# A minibinder for a bacterial HEPN domain-containing protein

The target is a HEPN domain-containing protein from bacteria.

Target sequence: MTVDTVKTIAYWRESAAYDLETGQTLLRSKKYPYALFFGHLAIEKLLKALVVRHSGGHAPYSHSLVMLAGKTGLALPEAMIDQLAEFMEFHTEARYPDAKMDFYQKCTREFARGKFKEVKKVYTWLLKKSGI

Starting binder sequence: HLTKKERKAVILAEIEVVLEKLGKVAPEYKGEFFQVAEAVIKGEADKQALVEVIEKPKGNRKEINRLAYRLFQLLDQLSQ

Backbone model:
Amino acid sequence: MTVDTVKTIAYWRESAAYDLETGQTLLRSKKYPYALFFGHLAIEKLLKALVVRHSGGHAPYSHSLVMLAGKTGLALPEAMIDQLAEFMEFHTEARYPDAKMDFYQKCTREFARGKFKEVKKVYTWLLKKSGI
Amino acid sequence: HLTKKERKAVILAEIEVVLEKLGKVAPEYKGEFFQVAEAVIKGEADKQALVEVIEKPKGNRKEINRLAYRLFQLLDQLSQ
């Protein structure tokens, strides 16, 4: 593993941790759609760190958590793939509020707290399995 | 103990199985799945092009996402 690869992994990992903390702050501030949006970003960036670790190359430009997961070299359970697919909706739905209000309406305190807890569990699992 | 050539052939066969399954759950996109996946394998298209095709079907999203995950794993293994 090169010095540039090590620094790139650290960049994505640290940026992921920052976004996870931002999401937690937004959750406490009752900004539920934004909290889940940053939860998605945290997972995306952590997956990018894992792709770089696995490939030794650059992180892809993709926002697809499913594609990124496939490139990590880790074996993720099918239930976790279902969770990643749902997290991708947090990114898409937050970007297009004028298209539909359904996400904002379902993004209650209980829903957002539960989904952010799932985000943190996946985040912690990825750190533990990869050792980064 | 597989040779490099034998390993690649097995991965390509598994990719074809996944593409057939995707075609079964989203038949209107079957041709596009095969065409874009072939282009990616040949280095003629970026994997993002395949992401875009996979996102087109509205139904069967759980199964499509699980198949897509497997497809990207196999494409990654093929390039190693």
């Amino acid at each position: 593993m090169t010095v540039d690869t090590v620094k790139t992994i650290a960049y994505w990992r640290e940026s992921a941790a920052y976004d996870l903390e931002t999401g937690q702050t937004l959750l406490r501030s009752k900004k539920y759609p934004y909290a889940l949006f940053f939860g998605h970003l945290a997972i995306e960036k952590l997956l990018k760190a894992l792709v770089v670790r696995h490939s030794g190359g650059h992180a892809p430009y993709s926002h697809s958590l499913v594609m990124l997961a496939g490139k990590t070299g880790l074996a993720l359970p099918e239930a976790m793939i279902d969770q990643l697919a749902e997290f991708m909706e947090f990114h898409t739905e937050a970007r297009y509020p004028d298209a539909k209000m359904d996400f904002y309406q379902k993004c209650t305190r209980e829903f957002a707290r539960g989904k952010f807890k799932e985000v943190k569990k996946v985040y912690t699992w990825l750190l533990k399995k990869s050792g980064i | 103990h597989l040779t490099k050539k034998e390993r690649k052939a097995v991965i390509l066969a598994e990719i074809e199985v996944v593409l057939e399954k995707l075609g079964k759950v989203a038949p209107e996109y079957k041709g596009e799945f095969f065409q874009v996946a072939e282009a990616v394998i040949k280095g003629e298209a970026d994997k993002q092009a395949l992401v875009e095709v996979i996102e087109k079907p509205k139904g069967n999203r759980k199964e499509i996402n699980r198949l897509a995950y497997r497809l990207f794993q196999l494409l990654d293994q093929l390039s190693q």

All structures and outcomes here are computed, and none is measured in a lab.

## The face of helix 4

The first candidate carries Y69R in the binder's helix 4, and predicted binding is greatly reduced relative to the parent (the best design so far, here the starting one). Y69 lies against target A69, G70 and I81 and hydrogen bonds to the target backbone at L74 and L76. With arginine, no reliable binding arrangement emerges. A flexible, charged chain probably cannot stand in for a ring that both packs and positions a hydroxyl.

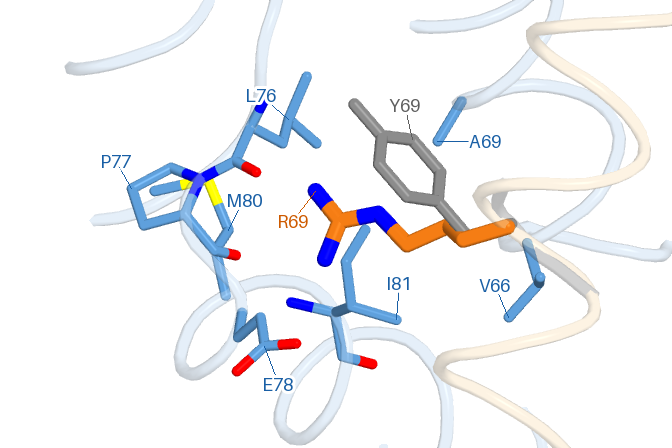
Y69R laid onto the parent's pose, with the old side chain gray, the new one orange, and target residues including A69, L76 and I81 blue. Each close-up shows one of several predicted models, with close polar atoms joined by dashes; the text follows the consensus of the predictions, so the two can differ.

With A68W, the binder is much less likely to bind, by the model. A68 only grazes target V66, and the tryptophan version cannot be placed on the target with confidence. There may be too little room for so large a ring.

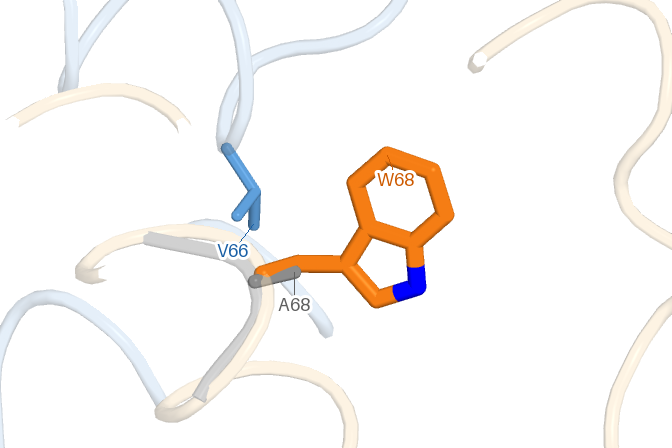
A68W beside target V66.

Y69K gives far lower predicted affinity. As with arginine, no dependable pose takes the place of the tyrosine's packing and backbone hydrogen bonds. Together, the two candidates suggest that this site is a poor home for a long, positive side chain.

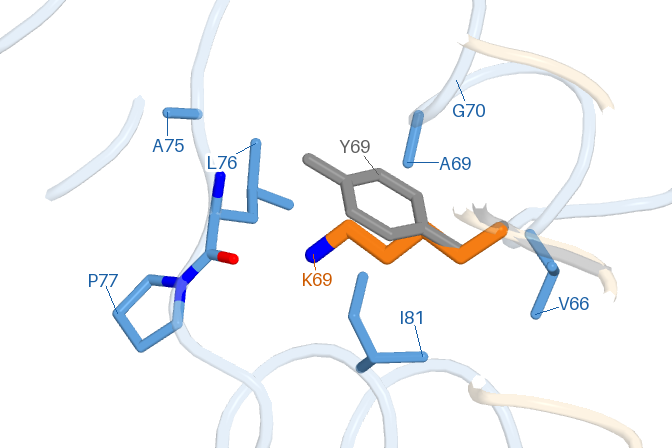
Y69K laid onto the parent's pose, near target A69, G70, L76 and I81.

The R66Q candidate is expected to be a weaker binder. R66 rests on target E78 and forms salt bridges with E78 and D82. Glutamine still touches E78, reaches target I81, and hydrogen bonds to D82 and the E78 backbone. These neutral contacts apparently do not make up for a positive charge beside two acids.

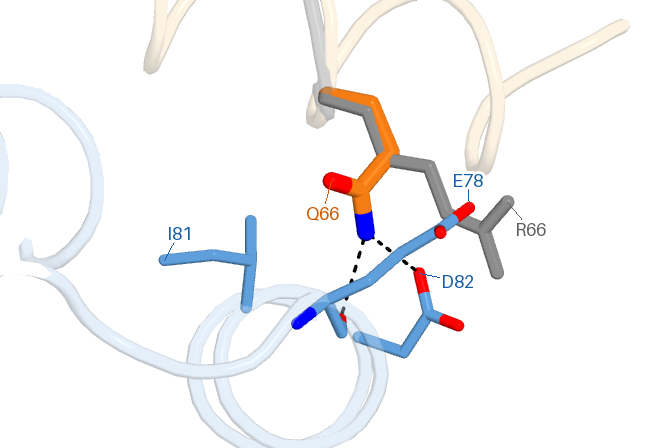
R66Q with target E78, I81 and D82.

## Helix 1 and the length of helix 4

V25A, in the binder's helix 1, improves predicted binding, and this candidate becomes the parent. Neither valine nor alanine has a consistent contact with the target, so the contacts do not explain the gain.

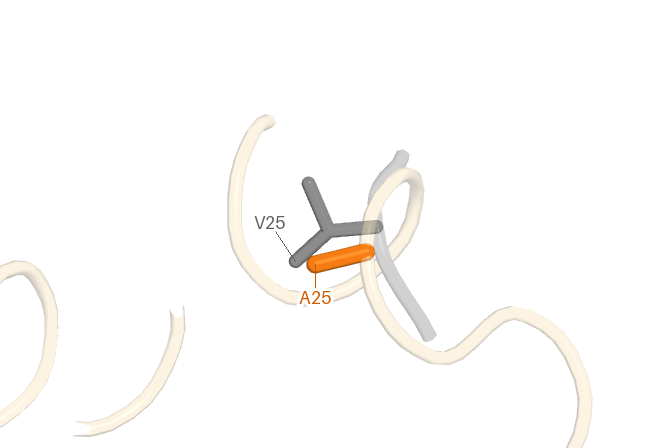
V25A, with no target residue near enough to draw.

F72L sharply reduces predicted binding. The binder's F72 sits against target M67, whereas the leucine candidate has no well-defined placement on the target. Leucine is also hydrophobic, so greasiness alone seems insufficient here.

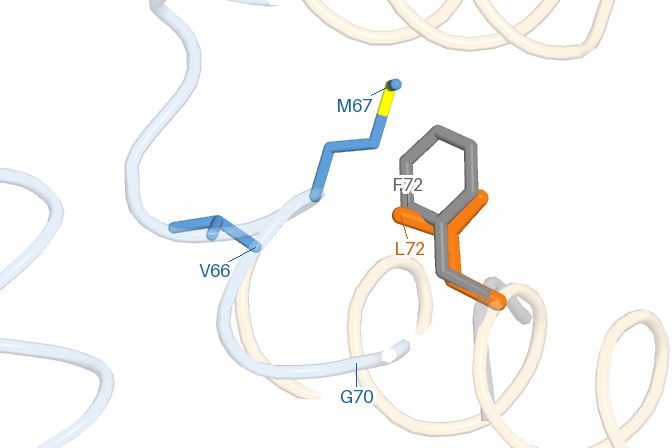
F72L near target V66, M67 and G70.

Predicted affinity is much lower with K62R. The binder's lysine leans on target D82, and arginine keeps that contact while adding a salt bridge to it. The contacts do not account for the loss, a reminder that an extra charge pair need not improve a design.

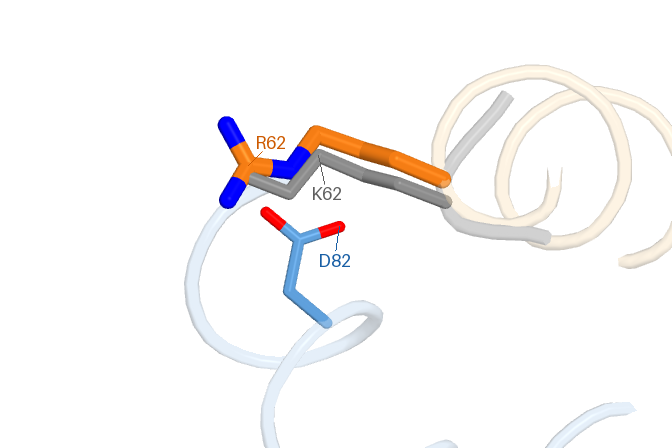
K62R beside target D82.

A13K, in helix 1, is expected to make a stronger binder, and it joins V25A in the parent. Position 13 has no sustained contact with the target before or after the replacement. The effect may be indirect, but the contacts leave it unexplained.

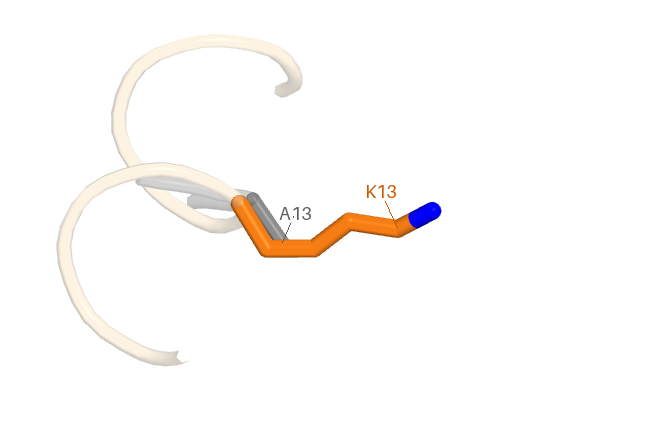
A13K, with no target residue close enough to show.

A68V leaves the binder far less likely to bind, by the model. Valine turns alanine's glancing contact with target V66 into fuller packing, and binder F72 gains contacts with target G70 and K71. Meanwhile, in the binder's helix 3, Q48 loses its hydrogen bond to target S62, V51 leaves target S64, and K47 is no longer near target K71. Extra bulk at position 68 may tilt the binder, which would also fit the tryptophan result.

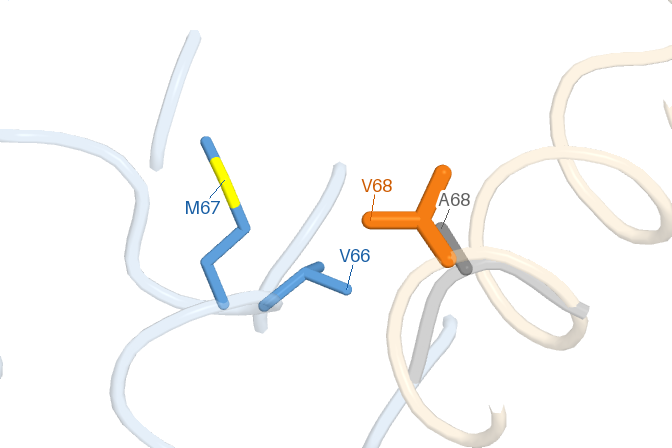
A68V with target V66 and M67.

## Helix 3 and the patch around target M67

Predicted binding is essentially unchanged by K47R, so the parent keeps its lysine. Binder K47 is close to target K71, which is also positive. Arginine adds some packing against K71 but preserves the like-charge pairing, which may be why it brings no benefit.

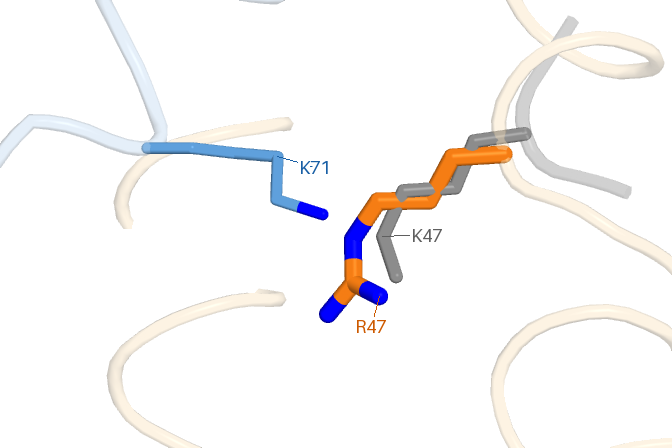
K47R beside target K71.

Q48N gives about the same predicted affinity and is not carried forward. The shorter amide retains glutamine's hydrogen bond to target S62 and adds one to the backbone of target Y61. Either amide seems to suit this target loop.

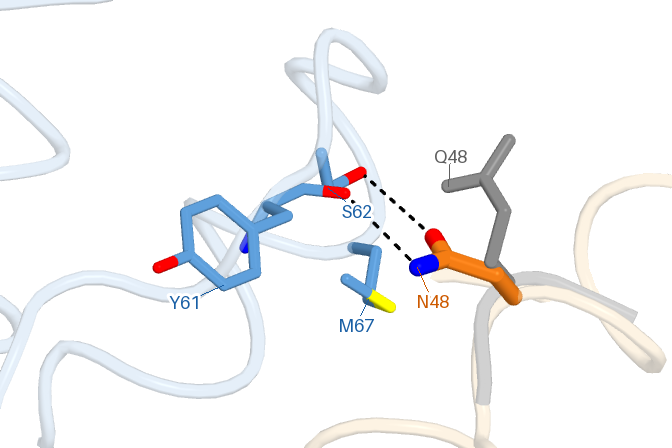
Q48N near target Y61, S62 and M67.

The F72H candidate is expected to bind about as well as the parent, which retains F72. Histidine lies against target M67 just as phenylalanine does. Set beside the leucine result, this suggests that a flat aromatic ring matters more than hydrophobicity.

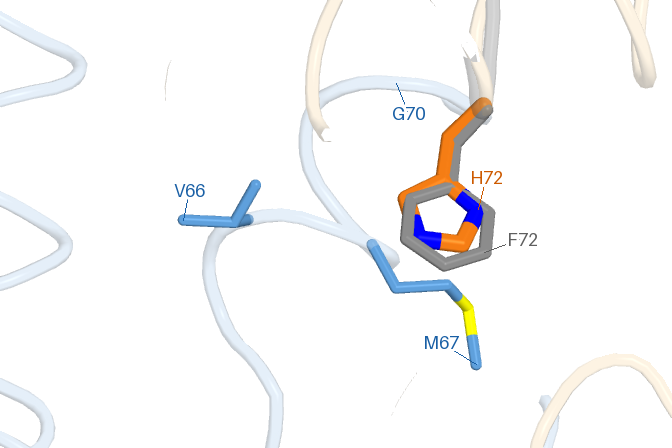
F72H with target V66, M67 and G70.

With K47S, predicted affinity is higher, and the replacement enters the parent alongside V25A and A13K. Where lysine puts a like charge near target K71, serine hydrogen bonds to it and also nestles against target M67. Elsewhere, binder K62 gains a salt bridge to target D82. Relief of charge repulsion is a plausible cause, consistent with arginine making no difference, though the new contacts may contribute.

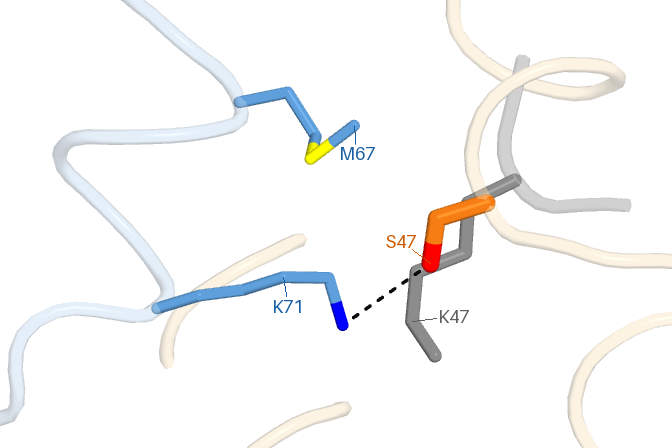
K47S beside target M67 and K71.

Q48E makes little difference to predicted binding and is not kept. Glutamate preserves the hydrogen bond to target S62 and also presses against that residue. Glutamine, asparagine and glutamate all make this bond, which may explain why the position tolerates each.

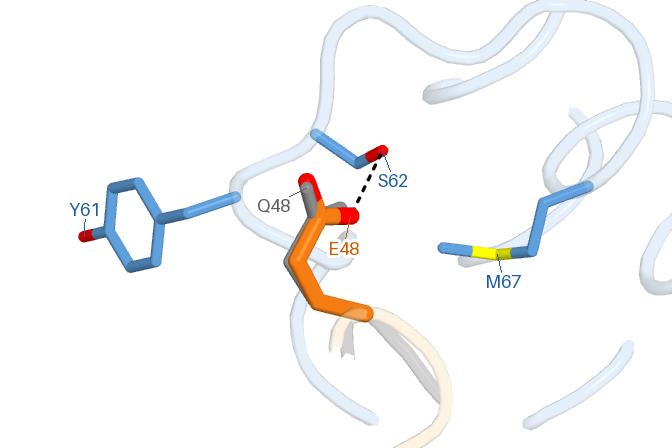
Q48E near target Y61, S62 and M67.

## Helix 4 at positions 72 and 65

F72Q is expected to give a much weaker binder. In the current parent, F72 covers target M67 and G70. Glutamine touches both, plus target K71, while binder S47 loses its contact with M67. Reaching more residues does not appear to compensate for losing the ring.

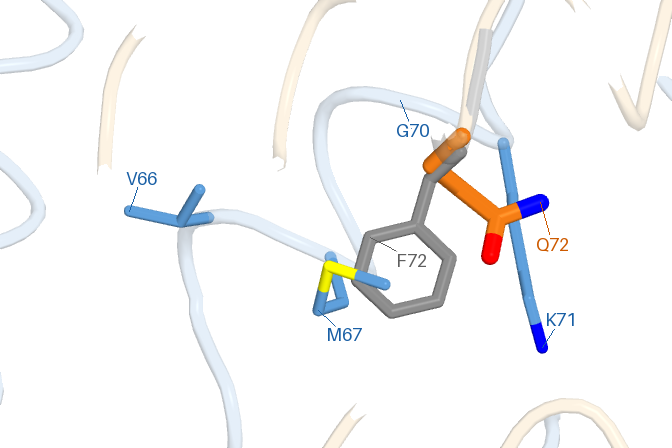
F72Q with target V66, M67, G70 and K71.

Predicted affinity stays about level with F72W, and the parent is retained. The larger ring extends beyond target M67 and G70 to V66 and K71. However, binder S47 loses its contacts with M67 and K71, and binder K62 loses its salt bridge to target D82. An aromatic ring again seems acceptable, with the gains and losses perhaps cancelling.

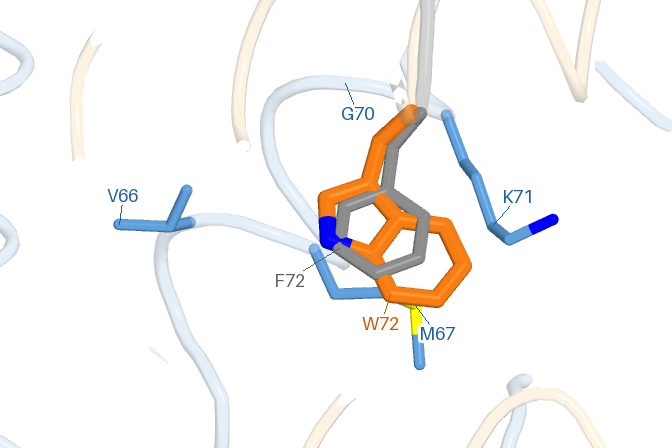
F72W near target V66, M67, G70 and K71.

With F72N, predicted binding is greatly reduced. Asparagine hydrogen bonds to the backbone of target M67 and touches M67 and K71, but lacks phenylalanine's contact with G70. Binder L50 comes into contact with M67 as binder S47 leaves it. Like leucine and glutamine, asparagine has no aromatic face, the likeliest shared reason for their outcomes.

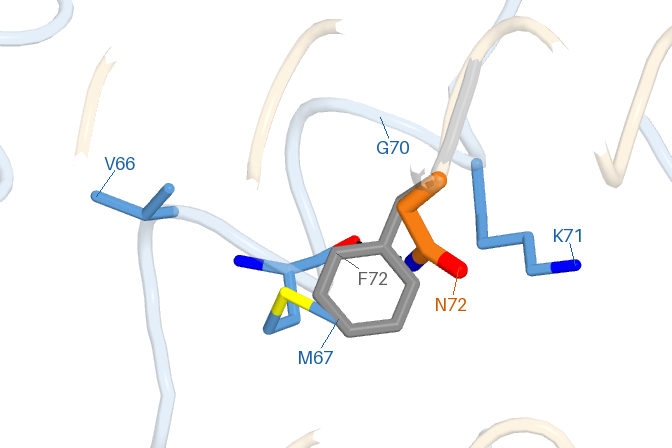
F72N beside target V66, M67, G70 and K71.

The N65Q candidate is about as likely to bind as the parent, by the model, and is not adopted. Glutamine keeps asparagine's contact with target A85 and also reaches target V66, while the salt bridge from binder K62 to target D82 disappears. These changes may offset each other, or both may be minor.

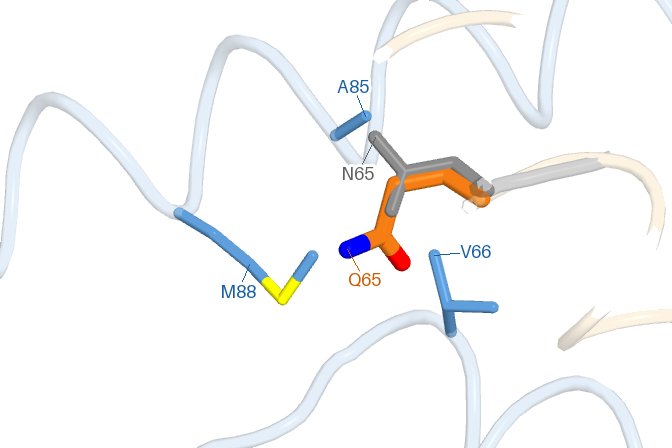
N65Q with target V66, A85 and M88.

## The whole interface

The best design combines A13K, V25A and K47S. Its predicted binding is greatly improved over the start, and its interface is modelled with confidence.

Final binder sequence: HLTKKERKAVILKEIEVVLEKLGKAAPEYKGEFFQVAEAVIKGEADSQALVEVIEKPKGNRKEINRLAYRLFQLLDQLSQ

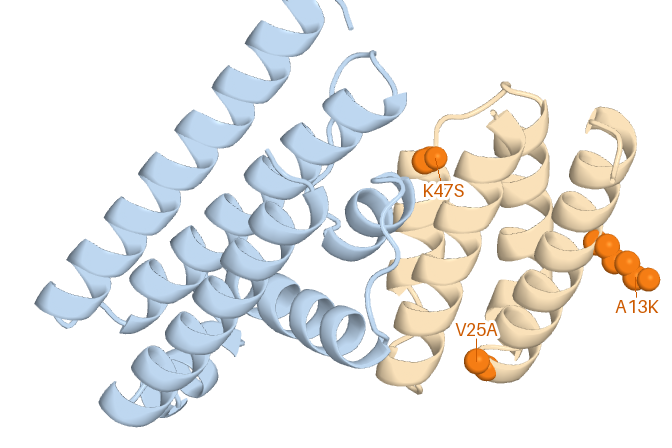
The whole final complex, with the target pale blue, the binder pale orange, and the side chains changed by A13K, V25A and K47S as orange spheres.

The predictions favor an interface carried by the binder's helix 4, with support from helix 3. Tyrosine at position 69 packs against target A69, G70 and I81 while bonding to the nearby backbone. Position 72 calls for an aromatic ring over target M67, with histidine and tryptophan each comparable to phenylalanine. Arginine at 66 complements the acidic target pair E78 and D82, and position 68 does best as a small alanine beside target V66. Lysine is preferred to arginine at 62, while either amide serves at 65.

On helix 3, the predictions favor a small, neutral serine at 47 opposite target K71, and a side chain at 48 that can hydrogen bond to target S62. Binder V51, Q73 and D76 also touch the target, but no candidate tests them. Binder K13 and A25 are favored despite having no consistent target contact.

The choices to avoid, by these predictions, are lysine or arginine at 69, added bulk at 68, a non-aromatic side chain at 72, loss of the charge at 66, arginine at 62, and a positive charge at 47 facing target K71.